# Swapping side chains on a minibinder for an N-acetyltransferase

The target is an N-acetyltransferase domain-containing protein from the Terrabacteria group.

Target sequence: MSQAPPIRVEVDGSRQHLEDAARIWAEATAVRDRESEIAPLALSREVIRAALDASPRSLLLVALDESECALGFVAAVPRPASGGDAKPVELTHVGVDPAVWGGGVGSTLLRSTADALRAEGFSRAFLEVYEDNERAVGLYERLGWRPTGAVHPHPRSGRALRDFTLEL

Starting binder: GGYVIKVPVEKKKLDDFLKRFEESGLDPKVKLEAISPPFFGINSDGNVVEFVNAIFFAKEKEDVEAFVRLFSDLPLKIEVIEDD

Predicted structure:
Amino acid sequence: MSQAPPIRVEVDGSRQHLEDAARIWAEATAVRDRESEIAPLALSREVIRAALDASPRSLLLVALDESECALGFVAAVPRPASGGDAKPVELTHVGVDPAVWGGGVGSTLLRSTADALRAEGFSRAFLEVYEDNERAVGLYERLGWRPTGAVHPHPRSGRALRDFTLEL
Amino acid sequence: GGYVIKVPVEKKKLDDFLKRFEESGLDPKVKLEAISPPFFGINSDGNVVEFVNAIFFAKEKEDVEAFVRLFSDLPLKIEVIEDD
């Protein structure tokens, strides 16, 4: 009998999974925000594309099952160098298909992302998460992310966003 | 269906741009959906500065046209969204 198929995380250099990332983002944010409507797929795709296009060094990472189905993604975008951070990077989007929440996909995705970012020479990663998203905050803290102390309002919703960082 | 409007804006001018949009009254017919991470570009003075892309969504063409008229001073791009 075969073992349970492993989750594989890869850098998607061709962006062949961008449409899947857009679907996951639209669905996951609707669940997170308790919204009845899911954003148009093409809008979510263009939002993620615009983030990735901010730098030629941006990375799209995708978690895949054995059937090549996308389960989650990260868009990682370099920040301008500043202060003591020689090569900072931001995770602008982190999404896991709601159908597989609680199954370890988020942990695997984020650990593999950190490994890929280290291999690319980044020195420190950053992300923002809604302060009231306790499950995501708990996940990030368990994986070694530390709050920076900064809290900012989201420009569209006004909800408080907490900054987290990870030494790479 | 609908339209994506992408507007490159100098980062230091972003607050003024967002104020213009708020005062226009186009929301919610034209909605701000995202502001991209900063990237470097060359402004009209020839200086390397940080930009962002402000990304808007509008359902109706006439609302896009109103946005374009109001922000005709900016090099915006429009993409038609087809449902999949």

All structures and binding effects here are computed, and it would take experiments to confirm them.

1. The binder's Pro37 sits in a loop against the target's Ala51 and Val77. What does Pro37Lys do? Prediction: The swap is strongly deleterious, and the mutant has no reliable binding pose. A long, charged side chain is probably a poor substitute for a compact ring on this nonpolar patch.

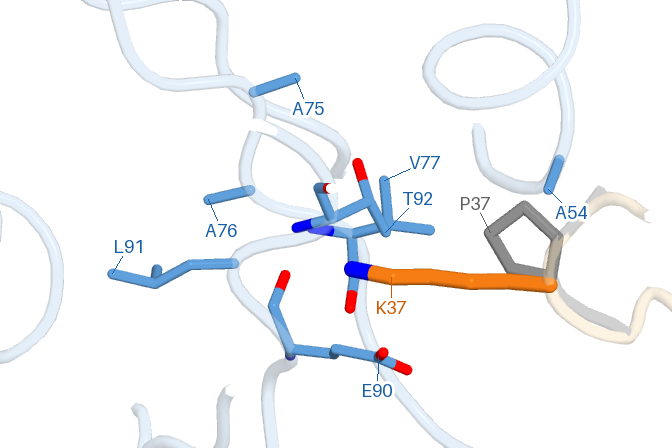
Pro37Lys overlaid on the earlier pose, with the old side chain gray, the new one orange and target residues, including Ala54, Val77 and Thr92, blue. Dashes in these pictures mark polar contacts in a single prediction; the text follows the consensus of the predictions, so the two can differ.

2. Next along the binder's loop, Pro38 touches the target's Pro80. How does the double swap Pro37Lys/Pro38Thr fare? Prediction: Affinity is expected to fall sharply, again with no dependable pose. Threonine does not rescue the lysine, and since Pro37Lys was already damaging alone, we learn little about position 38.

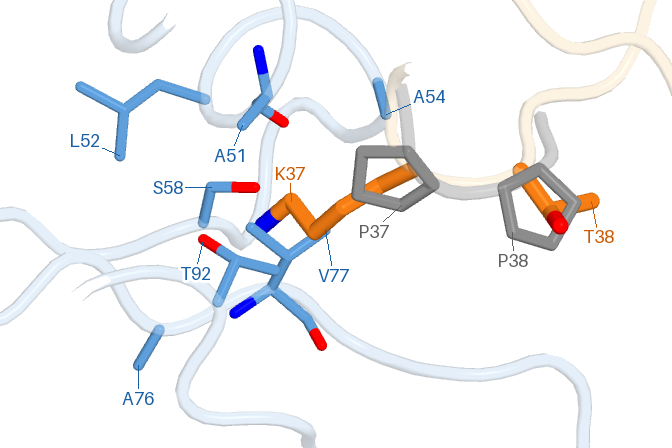
Pro37Lys/Pro38Thr overlaid on the earlier pose, near the target's Ala51, Ala54 and Val77.

3. Phe57, on the binder's fourth strand, lies against the target's Pro40 and Leu43. What happens with Phe57Arg? Prediction: Computed affinity drops steeply, and the binder's placement becomes uncertain. The aromatic ring likely covers these hydrophobic residues in a way that a flexible, charged arginine cannot.

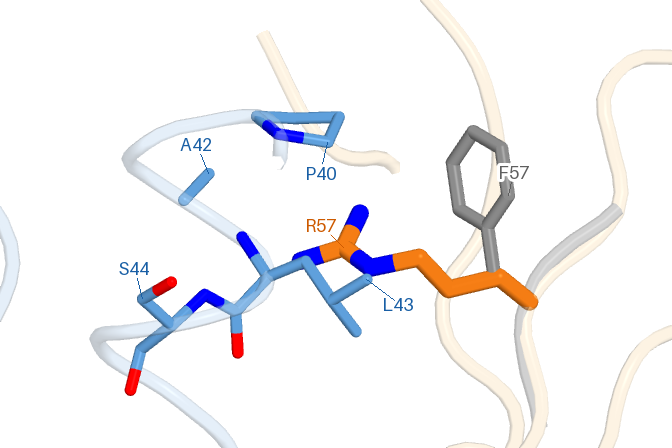
Phe57Arg overlaid on the earlier pose, beside the target's Pro40, Ala42 and Leu43.

4. On the binder's first strand, Val4 touches the target's Leu43. Does the extra carbon of Val4Ile matter? Prediction: The swap is highly beneficial, and this mutant becomes the running best. Ile4 meets Ala42, Leu43 and Glu46 on the target helix. Elsewhere, the binder's Lys6 forms a salt bridge with Glu46, its Pro37 reaches the target's Ala54, and its Glu79 loses contact with the like-charged Glu46. The gain may owe as much to this wider resettling as to the added carbon.

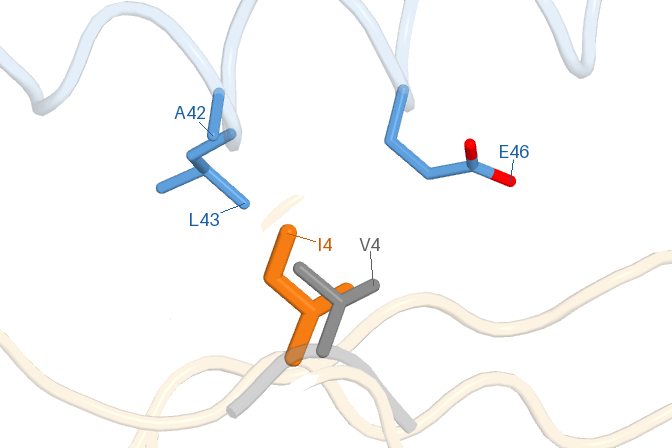
Val4Ile with the target's Ala42, Leu43 and Glu46.

5. With the binder's Ile4 now resting on the target's Ala42, Leu43 and Glu46, what comes of Ile4Trp? Prediction: Modelled affinity falls a long way, and no trustworthy pose emerges. Tryptophan is hydrophobic too, but its double ring is probably too bulky to fit between strand and helix.

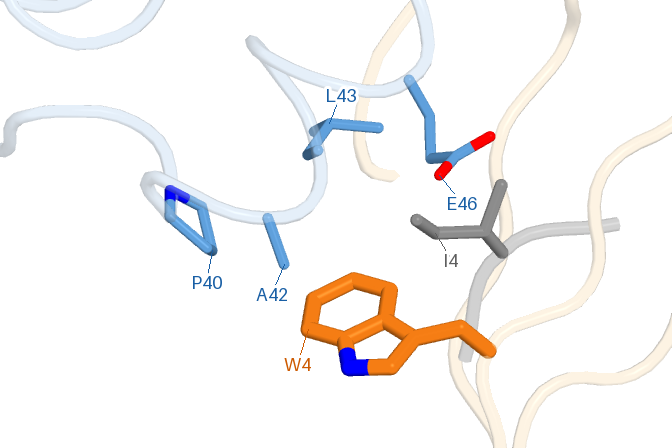
Ile4Trp with the target's Pro40, Ala42, Leu43 and Glu46.

6. Glu33, on the binder's second strand, leans on the target's Leu43. What is the effect of shortening it with Glu33Asp? Prediction: The mutant is markedly deleterious relative to the running best. Asp33 has the same charge and still touches Leu43, so the contacts do not explain the loss. The longer reach of glutamate may matter.

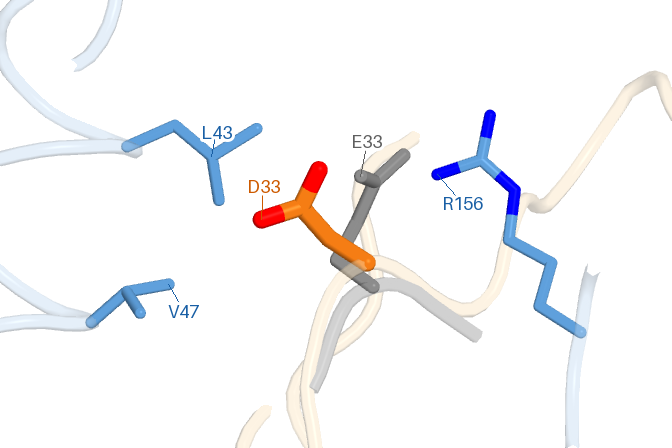
Glu33Asp with the target's Leu43, Val47 and Arg156.

7. In the running best, Pro37 contacts the target's Ala51, Ala54 and Val77. How does a small, nonpolar replacement, Pro37Ala, perform? Prediction: Predicted affinity falls heavily, with the binding pose left unresolved. Since lysine and alanine both do badly, charge cannot be the whole story. Proline's ring probably both fills the patch and holds the loop in shape.

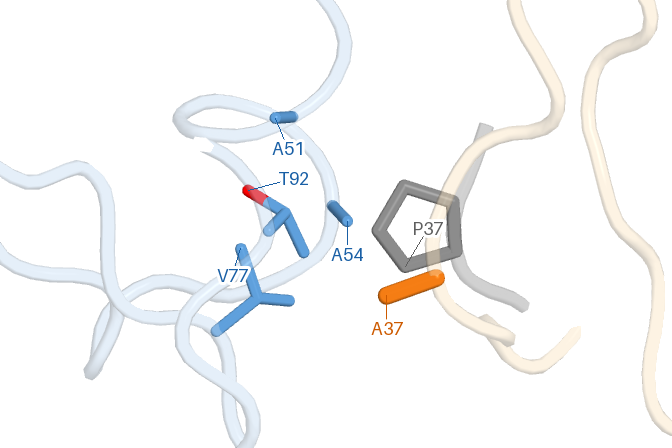
Pro37Ala with the target's Ala51, Ala54, Val77 and Thr92.

8. The binder's Glu50, on the fourth strand, only grazes the target's Pro80. What does Glu50Met bring? Prediction: This swap is strongly deleterious, and the complex cannot be modelled with confidence. So faint an original contact does not account for so large an effect.

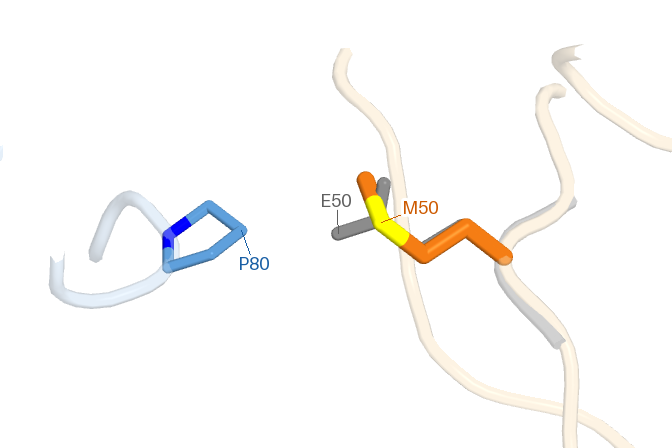
Glu50Met overlaid on the earlier pose, near the target's Pro80.

9. Further along that strand, Ile55 sits against the target's Val47. Where does Ile55Tyr lead? Prediction: Expected affinity is far lower, and the mutant finds no convincing pose. Isoleucine and valine make a natural hydrophobic pair, whereas tyrosine's larger ring and polar hydroxyl may crowd the helix.

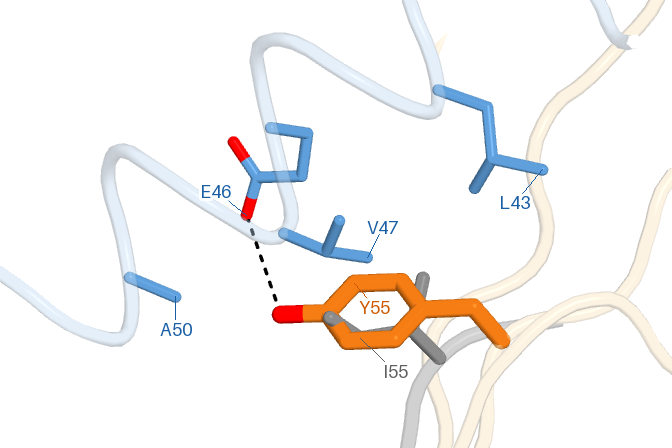
Ile55Tyr with the target's Leu43, Glu46, Val47 and Ala50.

10. The binder's Lys6 makes a salt bridge with the target's Glu46, and its Ala34, on the second strand, touches the target's Val47. What about Lys6Met/Ala34His? Prediction: Together the swaps are severely deleterious. Met6 gives up the salt bridge and merely brushes the target's Ala50, His34 stays against Val47, and the binder's Pro37 loses the target's Ala54. The missing charge pair and the added bulk are both plausible causes, and this mutant cannot separate them.

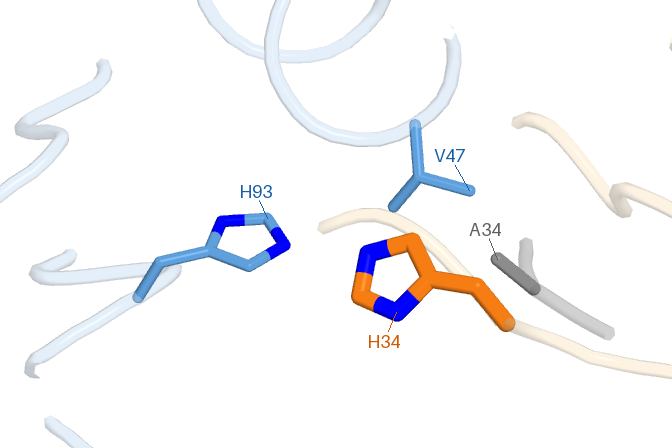
The Ala34His swap with the target's Val47 and His93.

11. Back in the running best, Ala34 still faces the target's Val47. What does Ala34Lys do by itself? Prediction: Computed affinity plunges, and no reliable pose remains. The position probably lies too close to the helix for a long side chain, and valine offers nothing to offset a charge.

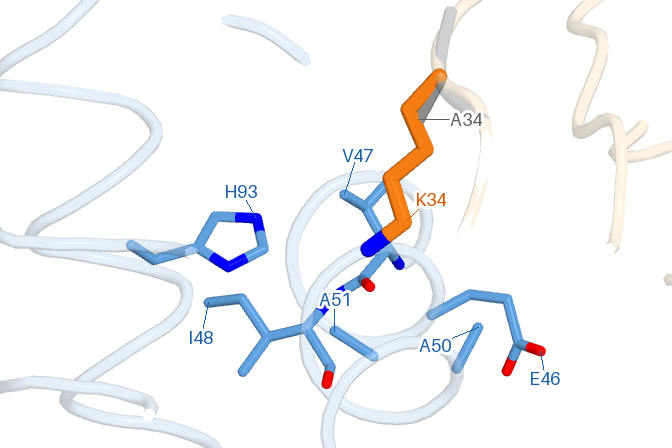
Ala34Lys overlaid on the earlier pose, near the target's Glu46, Val47, Ala50 and His93.

12. Asn53, on the binder's fourth strand, has no consistent contact with the target. Does Asn53Val make a difference? Prediction: The swap is beneficial and joins Ile4 in the new running best. Val53 makes no consistent contact either, so the interface offers no direct explanation. Valine favors beta strands more than asparagine does, and it may steady the sheet that carries the binder's Ile55 and Phe57.

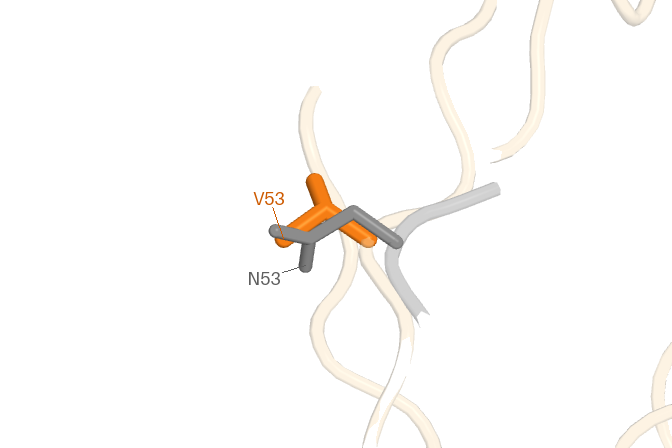
Asn53Val, with no target residue close enough to be drawn.

13. Returning to the binder's Ala34 and its contact with the target's Val47, how does Ala34Ser compare? Prediction: The change is essentially neutral and is not carried forward. Ser34 keeps the Val47 contact. Set beside the lysine result, this suggests that the position tolerates some polarity as long as the side chain stays small.

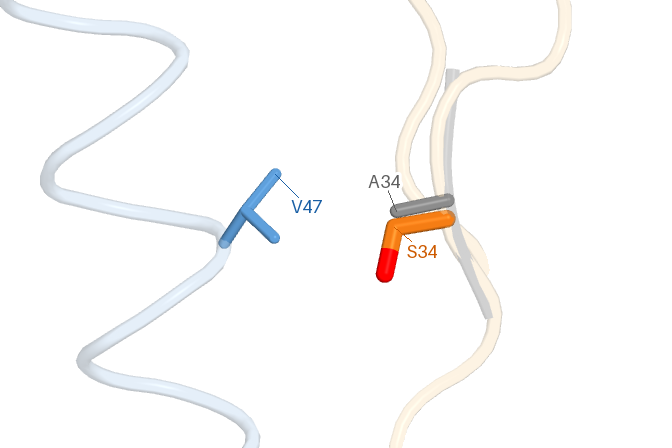
Ala34Ser with the target's Val47.

14. Asp83, on the binder's last strand, touches the target's Ala42. What follows from removing its charge with Asp83Asn? Prediction: Modelled affinity hardly moves, so the running best keeps its aspartate. The similarly shaped Asn83 also touches Ala42, which suggests that this contact does not depend on charge.

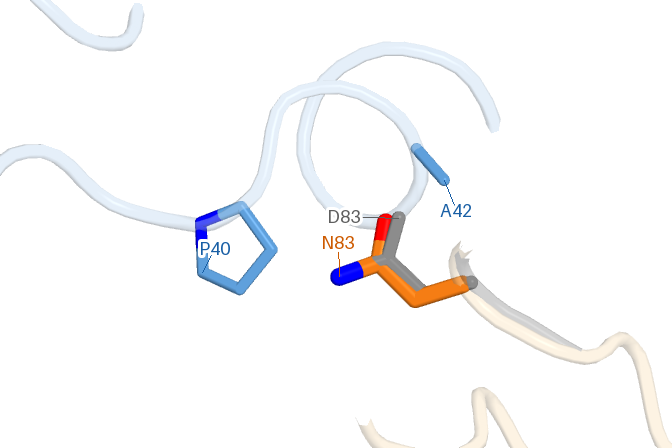
Asp83Asn with the target's Pro40 and Ala42.

15. The binder's Ile4 meets the target's Ala42, Leu43 and Glu46. Its Phe40, on the third strand, initially touched the target's Pro80 but now has no steady partner. What is the result of Ile4Val/Phe40Glu? Prediction: Predicted affinity rises, making this mutant the running best. Val4 keeps the same partners, so isoleucine is not required for them, and Glu40 makes no steady contact. The binder's Lys6 and Phe57 gain packing against the target's Glu46 and Leu43 respectively, and its Asp83 hydrogen-bonds to the backbone of the target's Ala42. Glutamate may suit an exposed position better than phenylalanine, but neither swap can be credited alone.

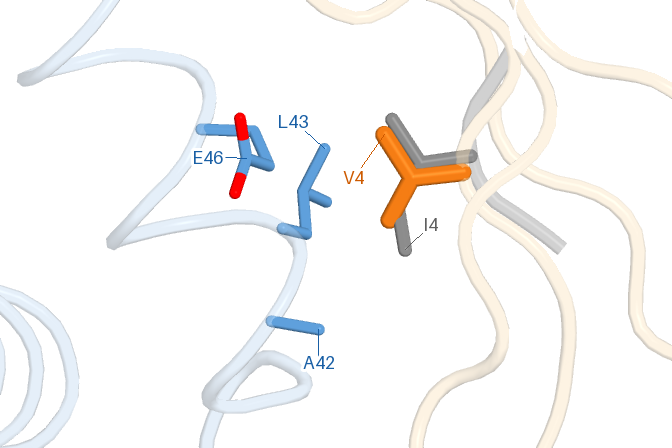
The Ile4Val swap with the target's Ala42, Leu43 and Glu46.

16. The binder's Leu32, on the second strand, just skims the target's Arg156, while Ser36, in the following loop, rests on the target's Ala50. How does Leu32Lys/Ser36Gln fare? Prediction: The pair is strongly deleterious, leaving the pose in doubt, and is not kept. Lysine could repel Arg156, or glutamine could be too large beside Ala50, but the two effects are not separated.

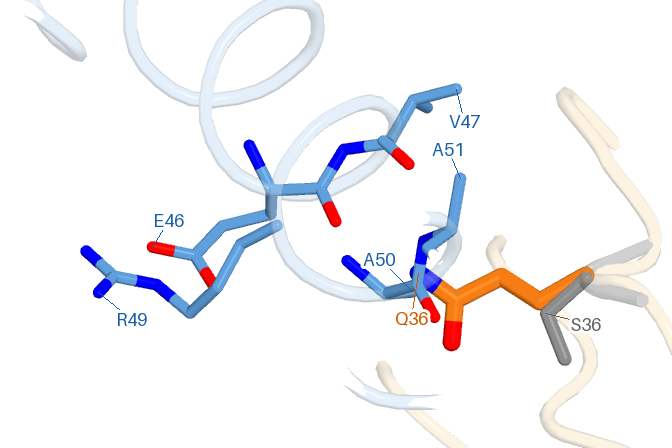
The Ser36Gln swap overlaid on the earlier pose, near the target's Val47, Arg49, Ala50 and Ala51.

The best design overall is mutant 15, which carries Phe40Glu/Asn53Val and has its original valine back at position 4. It is predicted to bind far better than the start, with a confidently modelled interface, although neither changed residue steadily touches the target.

Final binder: GGYVIKVPVEKKKLDDFLKRFEESGLDPKVKLEAISPPFEGINSDGNVVEFVVAIFFAKEKEDVEAFVRLFSDLPLKIEVIEDD

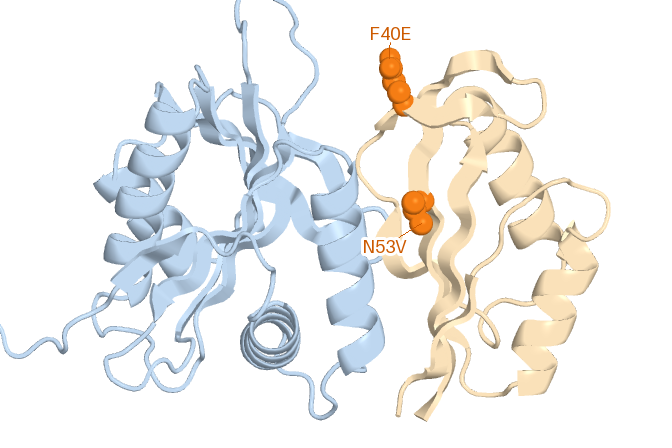
The final complex, with the target pale blue, the binder pale orange and the side chains that differ from the start as orange spheres.

So what does this target want? The predictions favor close, mostly nonpolar packing along the target helix running through Ala42, Leu43, Val47, Ala50, Ala51 and Ala54. On the binder, that means valine or isoleucine at position 4, alanine or serine at 34, proline at 37, isoleucine at 55 and phenylalanine at 57, with Ser36 and Phe39 covering the target's Ala50 and Ala54.

Polar contacts complete the modelled interface. The binder's Lys6 pairs with the target's Glu46, and its Glu33, favored over aspartate, forms a salt bridge with the target's Arg156 in the final design. Position 83 accepts aspartate or asparagine. Away from the contacts, the predictions favor Val53 and, at least alongside Val4, Glu40.

They argue against large aromatic rings at binder positions 4 and 55, long charged side chains at 34, 37 and 57, trimming Pro37 to alanine, and methionine in place of Glu50.